# Building a nanobody against a bacterial dihydrofolate reductase

The target is dihydrofolate reductase from bacteria, an enzyme that makes tetrahydrofolate. The chemical problem is a mixed surface: greasy patches (Ala7, Ala8, Ile15, Met21), aromatic rings (Tyr29, Phe32), and positive charge from Lys33 and Arg53 lie close together. How can one small binder satisfy them all?

Target sequence: MIRSMIAAMGKNRVIGQNNQMMWHLPLEYKYFKETTMGHCLIMGRKNYEAQGRLLPGRTNIIVTRKKDFEVDGAIIVHSIEEGLEVARGHQETEVFIIGGGEIYRQSLDLVDRIYLTEVDFEQEGDVYFPNFDESLFEKKELMHQGVSEKNKLAWTAYLYKRI

The starting binder is a nanobody, numbered here sequentially along its chain, not by an antibody scheme.

Starting nanobody: QVQLVESGGGSVQAGGSLRLSCAASGSTISTYIMGWYRQAPGKQRELVAAIDPEGGTNYADFVKGRFTISRDNAKNTVYLQMNSLKPEDTAVYYCKAAEYGGSSGMTAVAYWGQGTQVTVSS

Modelled complex:
């Protein structure tokens, strides 16, 4: 089973500020949806609560310390490792860790792949994607979207494969 | 910069129906995840139903089959059709618009309405 992480960040690694999106990129949302469709997703409880719903067509695995937390149609686990075991039990070929920030930090040493979108954006925030040693990975460009009517910021999706 | 105003609440007998409306202004809702939440006295706010930009729906287990969420992007409005109402459905109902950051996995920015009261008598 391939263990993957998927994230988007600005040039300074910023992800967000005060629970506000720092960008609105409908085509990057479409890329995320198409990349993850049909797979198991591992997410933090706060990330789930911010979305306010389950992601359709994917197996939703929510990581929380709360023992009495339940969501109909989701699988609740208490560690990222437990979430990975659940994904294996589903005959998963590639599981995606989708955040938030604390989940990314805990997962960096566990993953075989990092799907990382770099957005042409550089402002200070309060949530950042963790630094990692890029020399441990091969980097490949998957997609580039320039500035357009619906996408006000250019972005590039990269795939980092652990060597 | 989305403002949300709920309407259509009121009092109804058990087994009756109500249709809630959430009119949005300030931005189009076509790219937002829209949702209905409720809060009964002494309870936490809980999800009732959500609908994504592509029309995918999600319902809380306790309301599945009785309620239908829909959106009309041309009118910038989201609806909750509530059928077969029970006294347990008595709550303030809130509309939510959430931005979803795609690959960011970050907490989405959310906009909330002021709420509309629904009261179901036995």

Its CDR3 loop does most of the reaching. Binder Tyr100 packs on target Tyr29, Phe32 and Gln51, Ser103 nestles against Ala7 and Ala8 while hydrogen-bonding to Glu28, and Met106 covers Ile15 and Met21. From CDR2, Glu54 forms a salt bridge with Lys33.

Structures and outcomes alike are computed, not measured: they are in silico predictions, with binding judged from a model's view of the interface. Each round edits the working design, the best found so far.

1. Problem: What happens if two contact residues shrink, with I33V in CDR1 and Y100P in CDR3? Solution: I33V/Y100P is predicted to bind more tightly, and becomes the working design. Val33 still packs on target Arg53. Pro100 keeps Tyr29 but gives up Phe32 and Gln51. Elsewhere, binder Glu99 gains a hydrogen bond to His24 and Ser103 reaches Phe32, while Ser103 loses a backbone hydrogen bond to Tyr104. Perhaps the smaller side chains let the loop settle better, though the two edits are not separated.

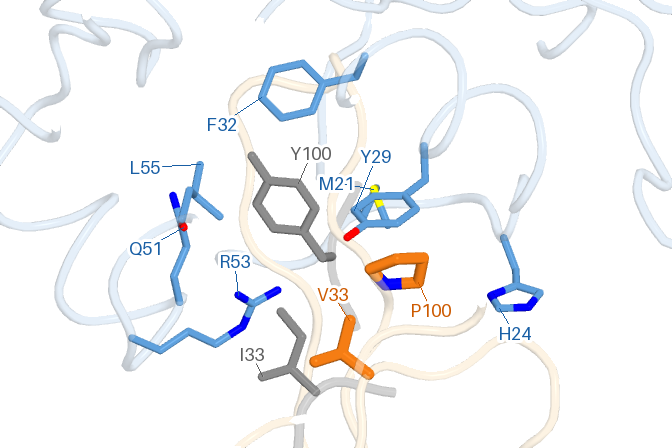
Close-up of I33V/Y100P, with the old side chains gray, the new ones orange and target residues including Tyr29, Phe32, Gln51 and Arg53 blue. Dashes in these pictures mark polar contacts in a single prediction; the text goes by what most predictions agree on, which may be fewer bonds.

2. Problem: Can CDR3 take larger, less polar side chains, through E99Y/S103M? Solution: The edit is predicted to diminish binding greatly, so the working design stays. There, Glu99 hydrogen-bonds to His24, and Ser103 bonds to Glu28 through both backbone and side chain while packing on Ala7, Ala8 and Phe32. The model finds no reliable placement for the replacements. Methionine lacks serine's hydroxyl, which may be part of the cost.

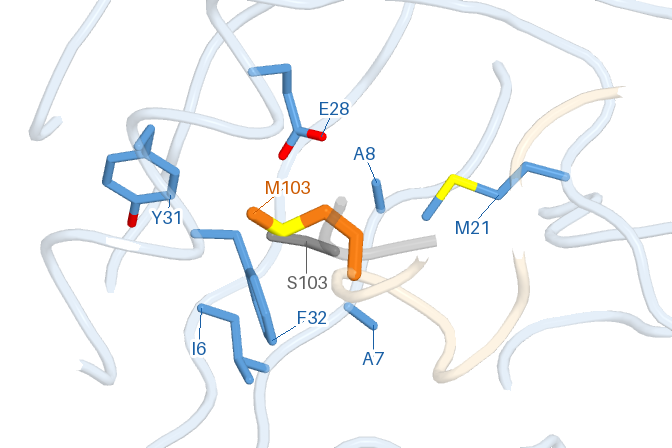
Close-up of S103M beside target Ala7, Ala8, Glu28 and Phe32.

3. Problem: Two small CDR3 residues sit side by side. Does filling the space with S104L/G105Y help? Solution: The modelled interaction gets far weaker, and the edit is dropped. Ser104 has only marginal contact with Met21 and Tyr104 of the target, and Gly105 has no steady contact, so little is visibly given up. The new side chains have no dependable pose; their added bulk may be hard to accommodate.

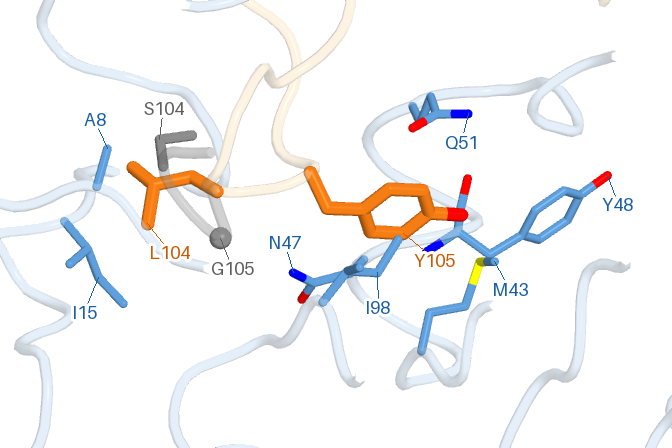
Close-up of S104L/G105Y near target Ile15, Asn47, Gln51 and Ile98.

4. Problem: What if CDR3 loses a hydroxyl at one position and gains an aromatic ring at another, with S103A/M106Y? Solution: This is a poorer predicted binder, and the working design is unchanged. Ser103 holds Glu28 and packs on Ala7, Ala8 and Phe32; Met106 packs on Gln20 and Met21. Neither new residue is placed with confidence. Alanine cannot replace the serine side chain's hydrogen bond, a likely but unisolated part of the loss.

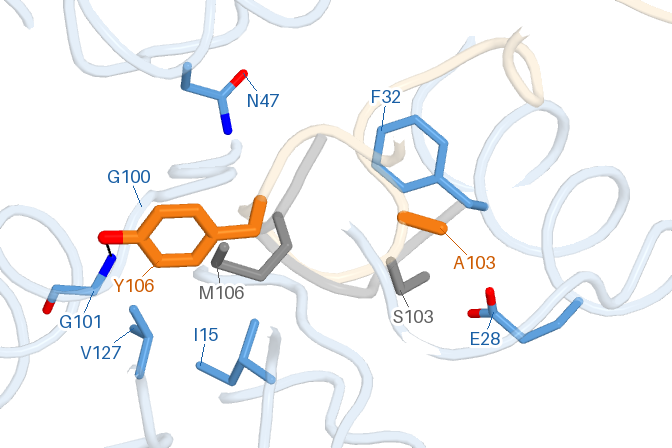
Close-up of S103A/M106Y, with target Ile15, Glu28, Phe32 and Asn47 among the residues drawn.

5. Problem: If the hydroxyl at 103 matters, will threonine serve? The edit is K96T/S103T, both in CDR3. Solution: It is predicted to destabilize the complex, and is not kept. Lys96 makes no steady contact in the working design, whereas Ser103 has its Glu28 bonds and its packing on Ala7, Ala8 and Phe32. Threonine keeps a hydroxyl but is larger, so size may count here too. The model leaves both replacements uncertain.

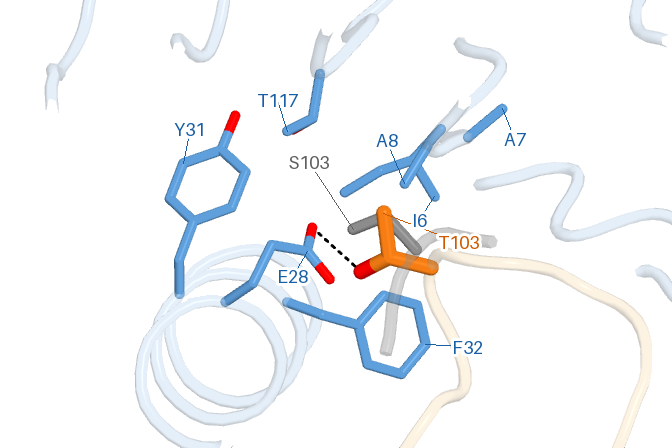
Close-up of S103T among target Ala7, Ala8, Glu28 and Phe32.

6. Problem: Can the CDR3 loop take a proline near its base and a greasy side chain near its tip, as in K96P/G102L? Solution: Predicted binding falls sharply, so the working design stands. Gly102 only grazes Glu28, Tyr29 and Phe32, and Lys96 touches nothing steadily. Leucine might have been expected to enjoy those rings, yet no trustworthy pose emerges. The extra bulk at 102 may crowd the surface, but proline's share is unknown.

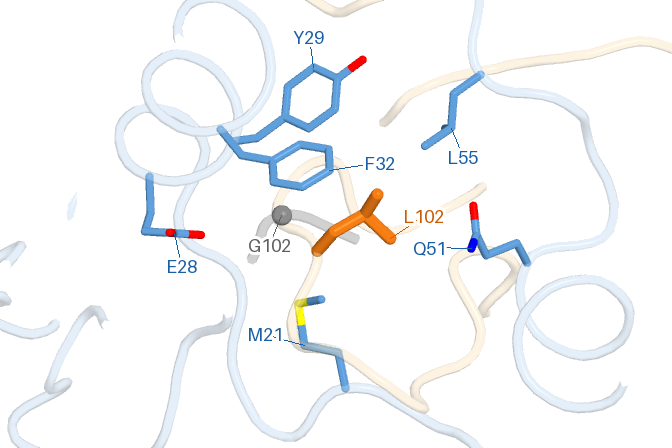
Close-up of G102L facing target Glu28, Tyr29, Phe32 and Leu55.

7. Problem: What follows from enlarging a CDR2 residue while stripping a CDR3 side chain to nothing, with A50Q/S103G? Solution: The complex is predicted to be strongly destabilized, and the edit is set aside. Binder Ala50 lightly touches target Arg53, and Ser103 makes its familiar contacts with Glu28, Ala7, Ala8 and Phe32. Glycine has no side chain with which to keep the hydroxyl's bond, a plausible contributor. Neither new residue has a settled position.

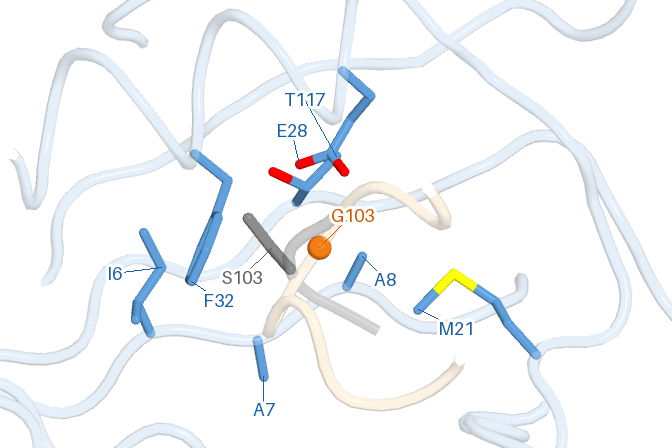
Close-up of S103G beside target Ala7, Ala8, Glu28 and Phe32.

8. Problem: Ala7 and Ala8 are greasy. Does a branched, greasy residue suit them better, in T57A/S103I? Solution: No; it is a much poorer predicted binder, and the working design holds. Thr57, in CDR2, has no steady target contact, so the contacts at stake are those of Ser103 with Glu28, Ala7, Ala8 and Phe32. Isoleucine is bulkier and cannot make the side-chain hydrogen bond, which may outweigh its greasiness. Its modelled pose is unreliable.

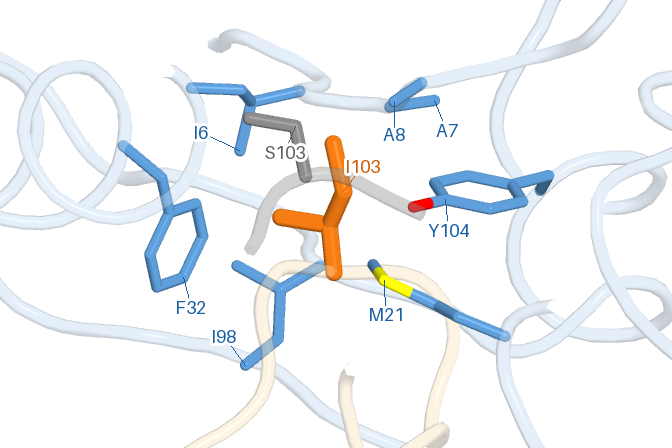
Close-up of S103I against target Ala7, Ala8, Phe32 and Ile98.

9. Problem: Glu28 is acidic. Would a nearby lysine help, in G102K/S103T, both in CDR3? Solution: The modelled interaction becomes far weaker, and nothing is carried forward. Gly102 grazes Glu28, Tyr29 and Phe32; Ser103 hydrogen-bonds to Glu28. The lysine forms no dependable salt bridge, and the threonine is equally unsettled. As with leucine at 102, a long side chain may simply lack room.

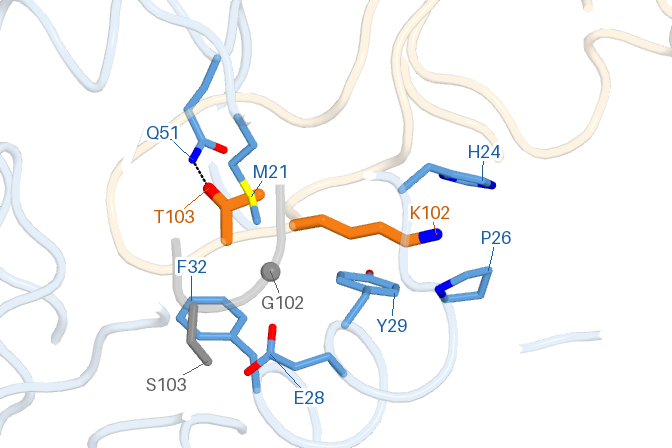
Close-up of G102K/S103T near target His24, Glu28, Tyr29 and Phe32.

10. Problem: Do residues without steady contacts matter? T31P in CDR1 and G105S in CDR3 put that to the test. Solution: T31P/G105S is predicted to bind more weakly, leaving the working design in place. Neither original residue holds the target steadily, and neither replacement is placed confidently. The contacts therefore do not explain the drop.

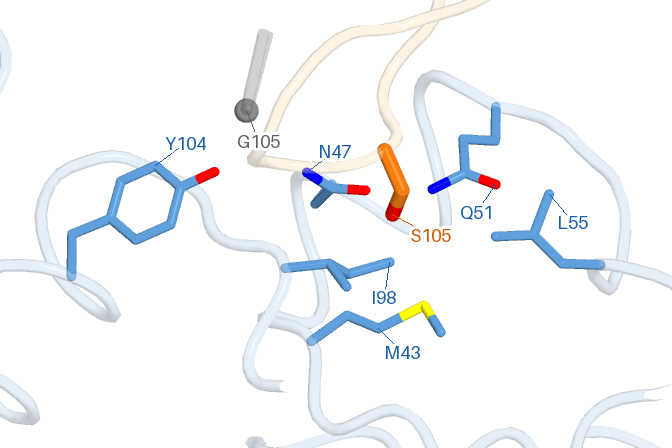
Close-up of G105S, the variant laid onto the earlier design's pose, with target Asn47, Gln51 and Tyr104.

11. Problem: What does reversing a charge do beside His24, when E99R is joined by T107V, also in CDR3? Solution: Predicted binding is about the same, so the working design is retained. Arg99 still packs on His24 but loses glutamate's hydrogen bond. Val107 keeps the backbone pairing with Met21, extends it to Ala50, and still packs on Gln51. Since that pairing uses backbone, the polar-to-greasy swap may matter little.

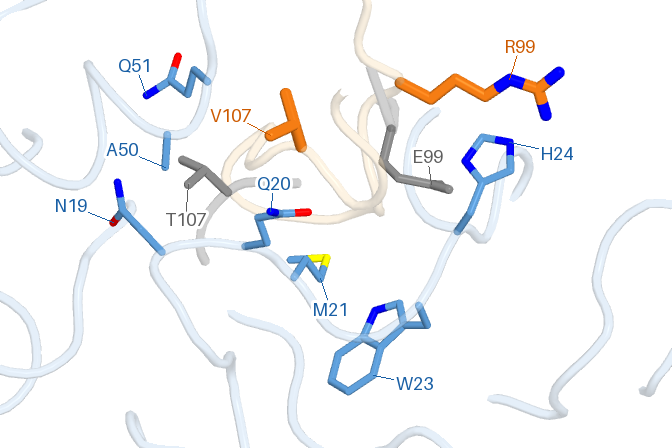
Close-up of E99R/T107V around target Met21, His24, Ala50 and Gln51.

12. Problem: Can CDR2 cover more surface with longer side chains, A50M/P53R? Solution: It is predicted to diminish binding severely, and the working design remains. Binder Ala50 has a light touch on target Arg53; binder Pro53 has no steady contact. The new side chains find no confident position. Methionine, like glutamine at the same place, may be too large, although P53R could equally be at fault.

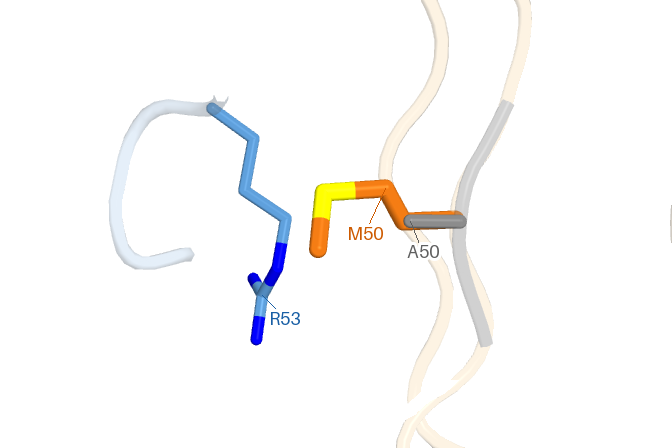
Close-up of A50M by target Arg53, the variant laid onto the earlier design's pose.

13. Problem: Does more greasy surface at the end of CDR3 help, through T107V/V109I? Solution: There is no clear change in predicted binding, and the working design is kept. Val107 trades packing on Gln51 for Asn19 and keeps its backbone pairing with Met21. Ile109 gains packing on Gln20, where Val109 has no steady contact. Greasy contact with a polar residue may be worth little.

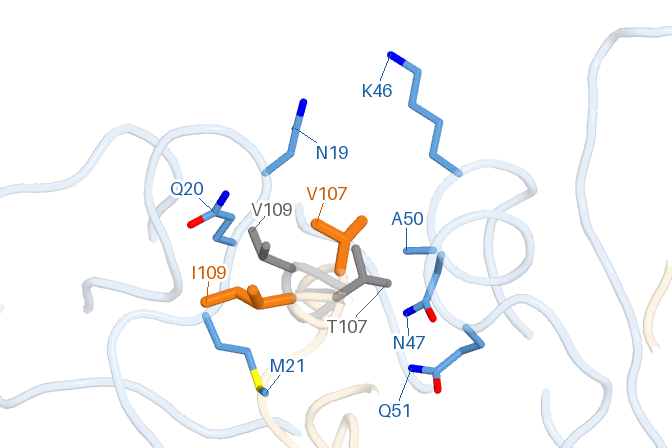
Close-up of T107V/V109I near target Asn19, Gln20, Met21 and Gln51.

14. Problem: What if tyrosine returns to CDR3 while its serine turns greasy, in P100Y/S103L? Solution: This is a far poorer predicted binder, and is rejected. Pro100 packs on Tyr29, and Ser103 both bonds to Glu28 and packs on Ala7, Ala8 and Phe32. Confidence in the new side chains' positions is lost. Leucine cannot supply serine's hydrogen bond, a probable factor, but the return to tyrosine is not judged alone.

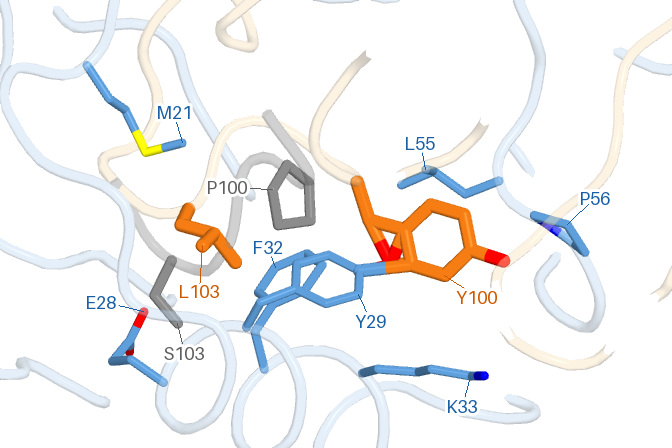
Close-up of P100Y/S103L by target Glu28, Tyr29, Phe32 and Leu55.

15. Problem: How does CDR3 fare with two positive charges, E99K/M106R? Solution: The edit is predicted to boost binding greatly and becomes the working design. Lys99 still packs on His24, without glutamate's hydrogen bond. Met106 packs on Gln20 and Met21; Arg106 keeps Met21, adds Asn47 and Ala50, and its side chain hydrogen-bonds to the backbone of Ile15. Elsewhere, binder Asp52 gains a salt bridge with Arg53, Ser104 a backbone hydrogen bond to Asn47, and Asp61 packing on Glu70. Arginine's ability to hydrogen-bond, which methionine's side chain largely lacks, may help at 106.

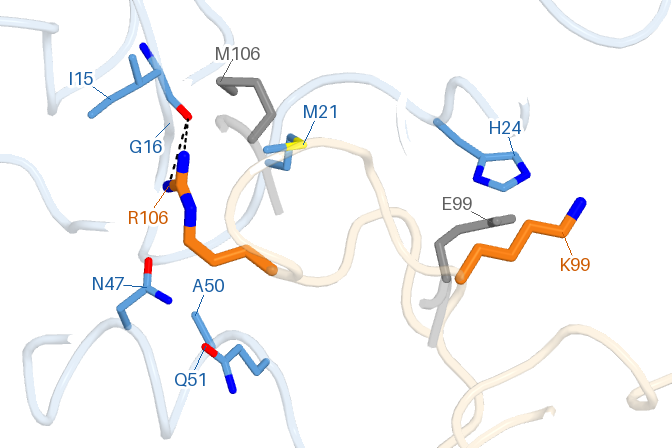
Close-up of E99K/M106R, the old binder laid onto the new pose, with target Ile15, Met21, His24 and Asn47.

16. Problem: Would a small hydroxyl in CDR2 and a greasy residue in CDR3 improve matters, with A50S/K99L? Solution: The complex is predicted to be much less stable, and the edit is not adopted. Yet Ser50 still packs on target Arg53, and Leu99 on His24. Binder Tyr37 gains a hydrogen bond to the backbone of Gly52, and Leu47 packs on Arg53. Lost are packing by Asn58 on Arg53 and Asp61 on Glu70, and Gly105's backbone hydrogen bond to Arg53. Leucine's missing charge may contribute, but these mixed changes do not account for so large a fall.

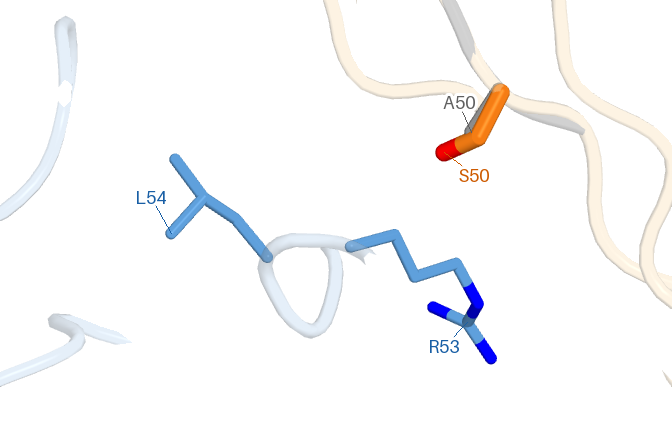
Close-up of A50S by target Arg53 and Leu54, the old binder laid onto the new pose.

17. Problem: Can an acid enter CDR3 while a hydroxyl leaves it, in A98D/T107V? Solution: It is predicted to bind more tightly, and is carried forward. Asp98 merely brushes Gln51 and Gly52. Val107 keeps its backbone pairing with Met21 and Ala50 but loses threonine's side-chain bond to Ala50's backbone. Binder Thr31 gains a hydrogen bond to His24 and packing on Pro26 and Lys150; Ala50 loses Arg53, and Asp52 loses both Arg53 and Pro56. The gain may come partly from Thr31's polar contact, but the contact changes point both ways.

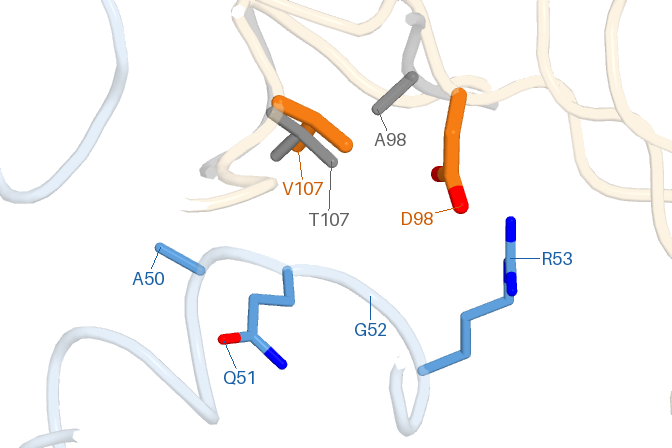
Close-up of A98D/T107V around target Ala50, Gln51, Gly52 and Arg53.

The best design overall is the one from this last round, predicted to bind far more tightly than the start.

Final nanobody: QVQLVESGGGSVQAGGSLRLSCAASGSTISTYVMGWYRQAPGKQRELVAAIDPEGGTNYADFVKGRFTISRDNAKNTVYLQMNSLKPEDTAVYYCKADKPGGSSGRVAVAYWGQGTQVTVSS

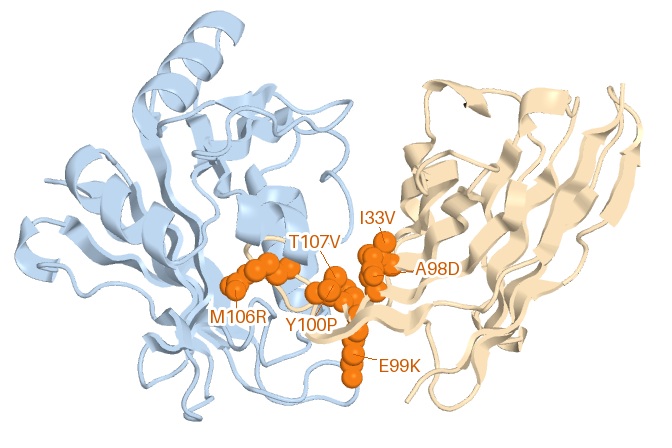
The whole final complex, target pale blue and binder pale orange, with side chains that differ from the start shown as orange spheres.

What does this target want from a binder? The predictions favor a compact, polar CDR3 tip. Serine at 103 is the clearest case: alanine, glycine, threonine, methionine, leucine and isoleucine all appear in weaker designs, though always with a companion edit. Small size and a hydroxyl facing Glu28 seem to matter together. Bulk at Gly102, Ser104 or Gly105 is best avoided, with the same caution about paired edits.

At 106, the predictions favor a long, hydrogen-bonding arginine that reaches Ile15, Met21 and Asn47. At 99, beside His24, charged residues appear in the better or unchanged designs, and tyrosine and leucine only in weaker ones. Proline at 100 and valine at 33 arrive together in a favored design. Valine at 107 looks tolerable because the backbone pairing survives; aspartate at 98 is promising but unexplained.

In CDR2, small Ala50 is the safer choice, since glutamine, methionine and serine all accompany losses. Acids at 52 and 54 form salt bridges with Lys33 in the final model and are worth keeping, although no round tests them. Thr31 also deserves keeping for its contacts with His24, Pro26 and Lys150. Above all, the predictions favor precise polar contacts over simply adding greasy bulk.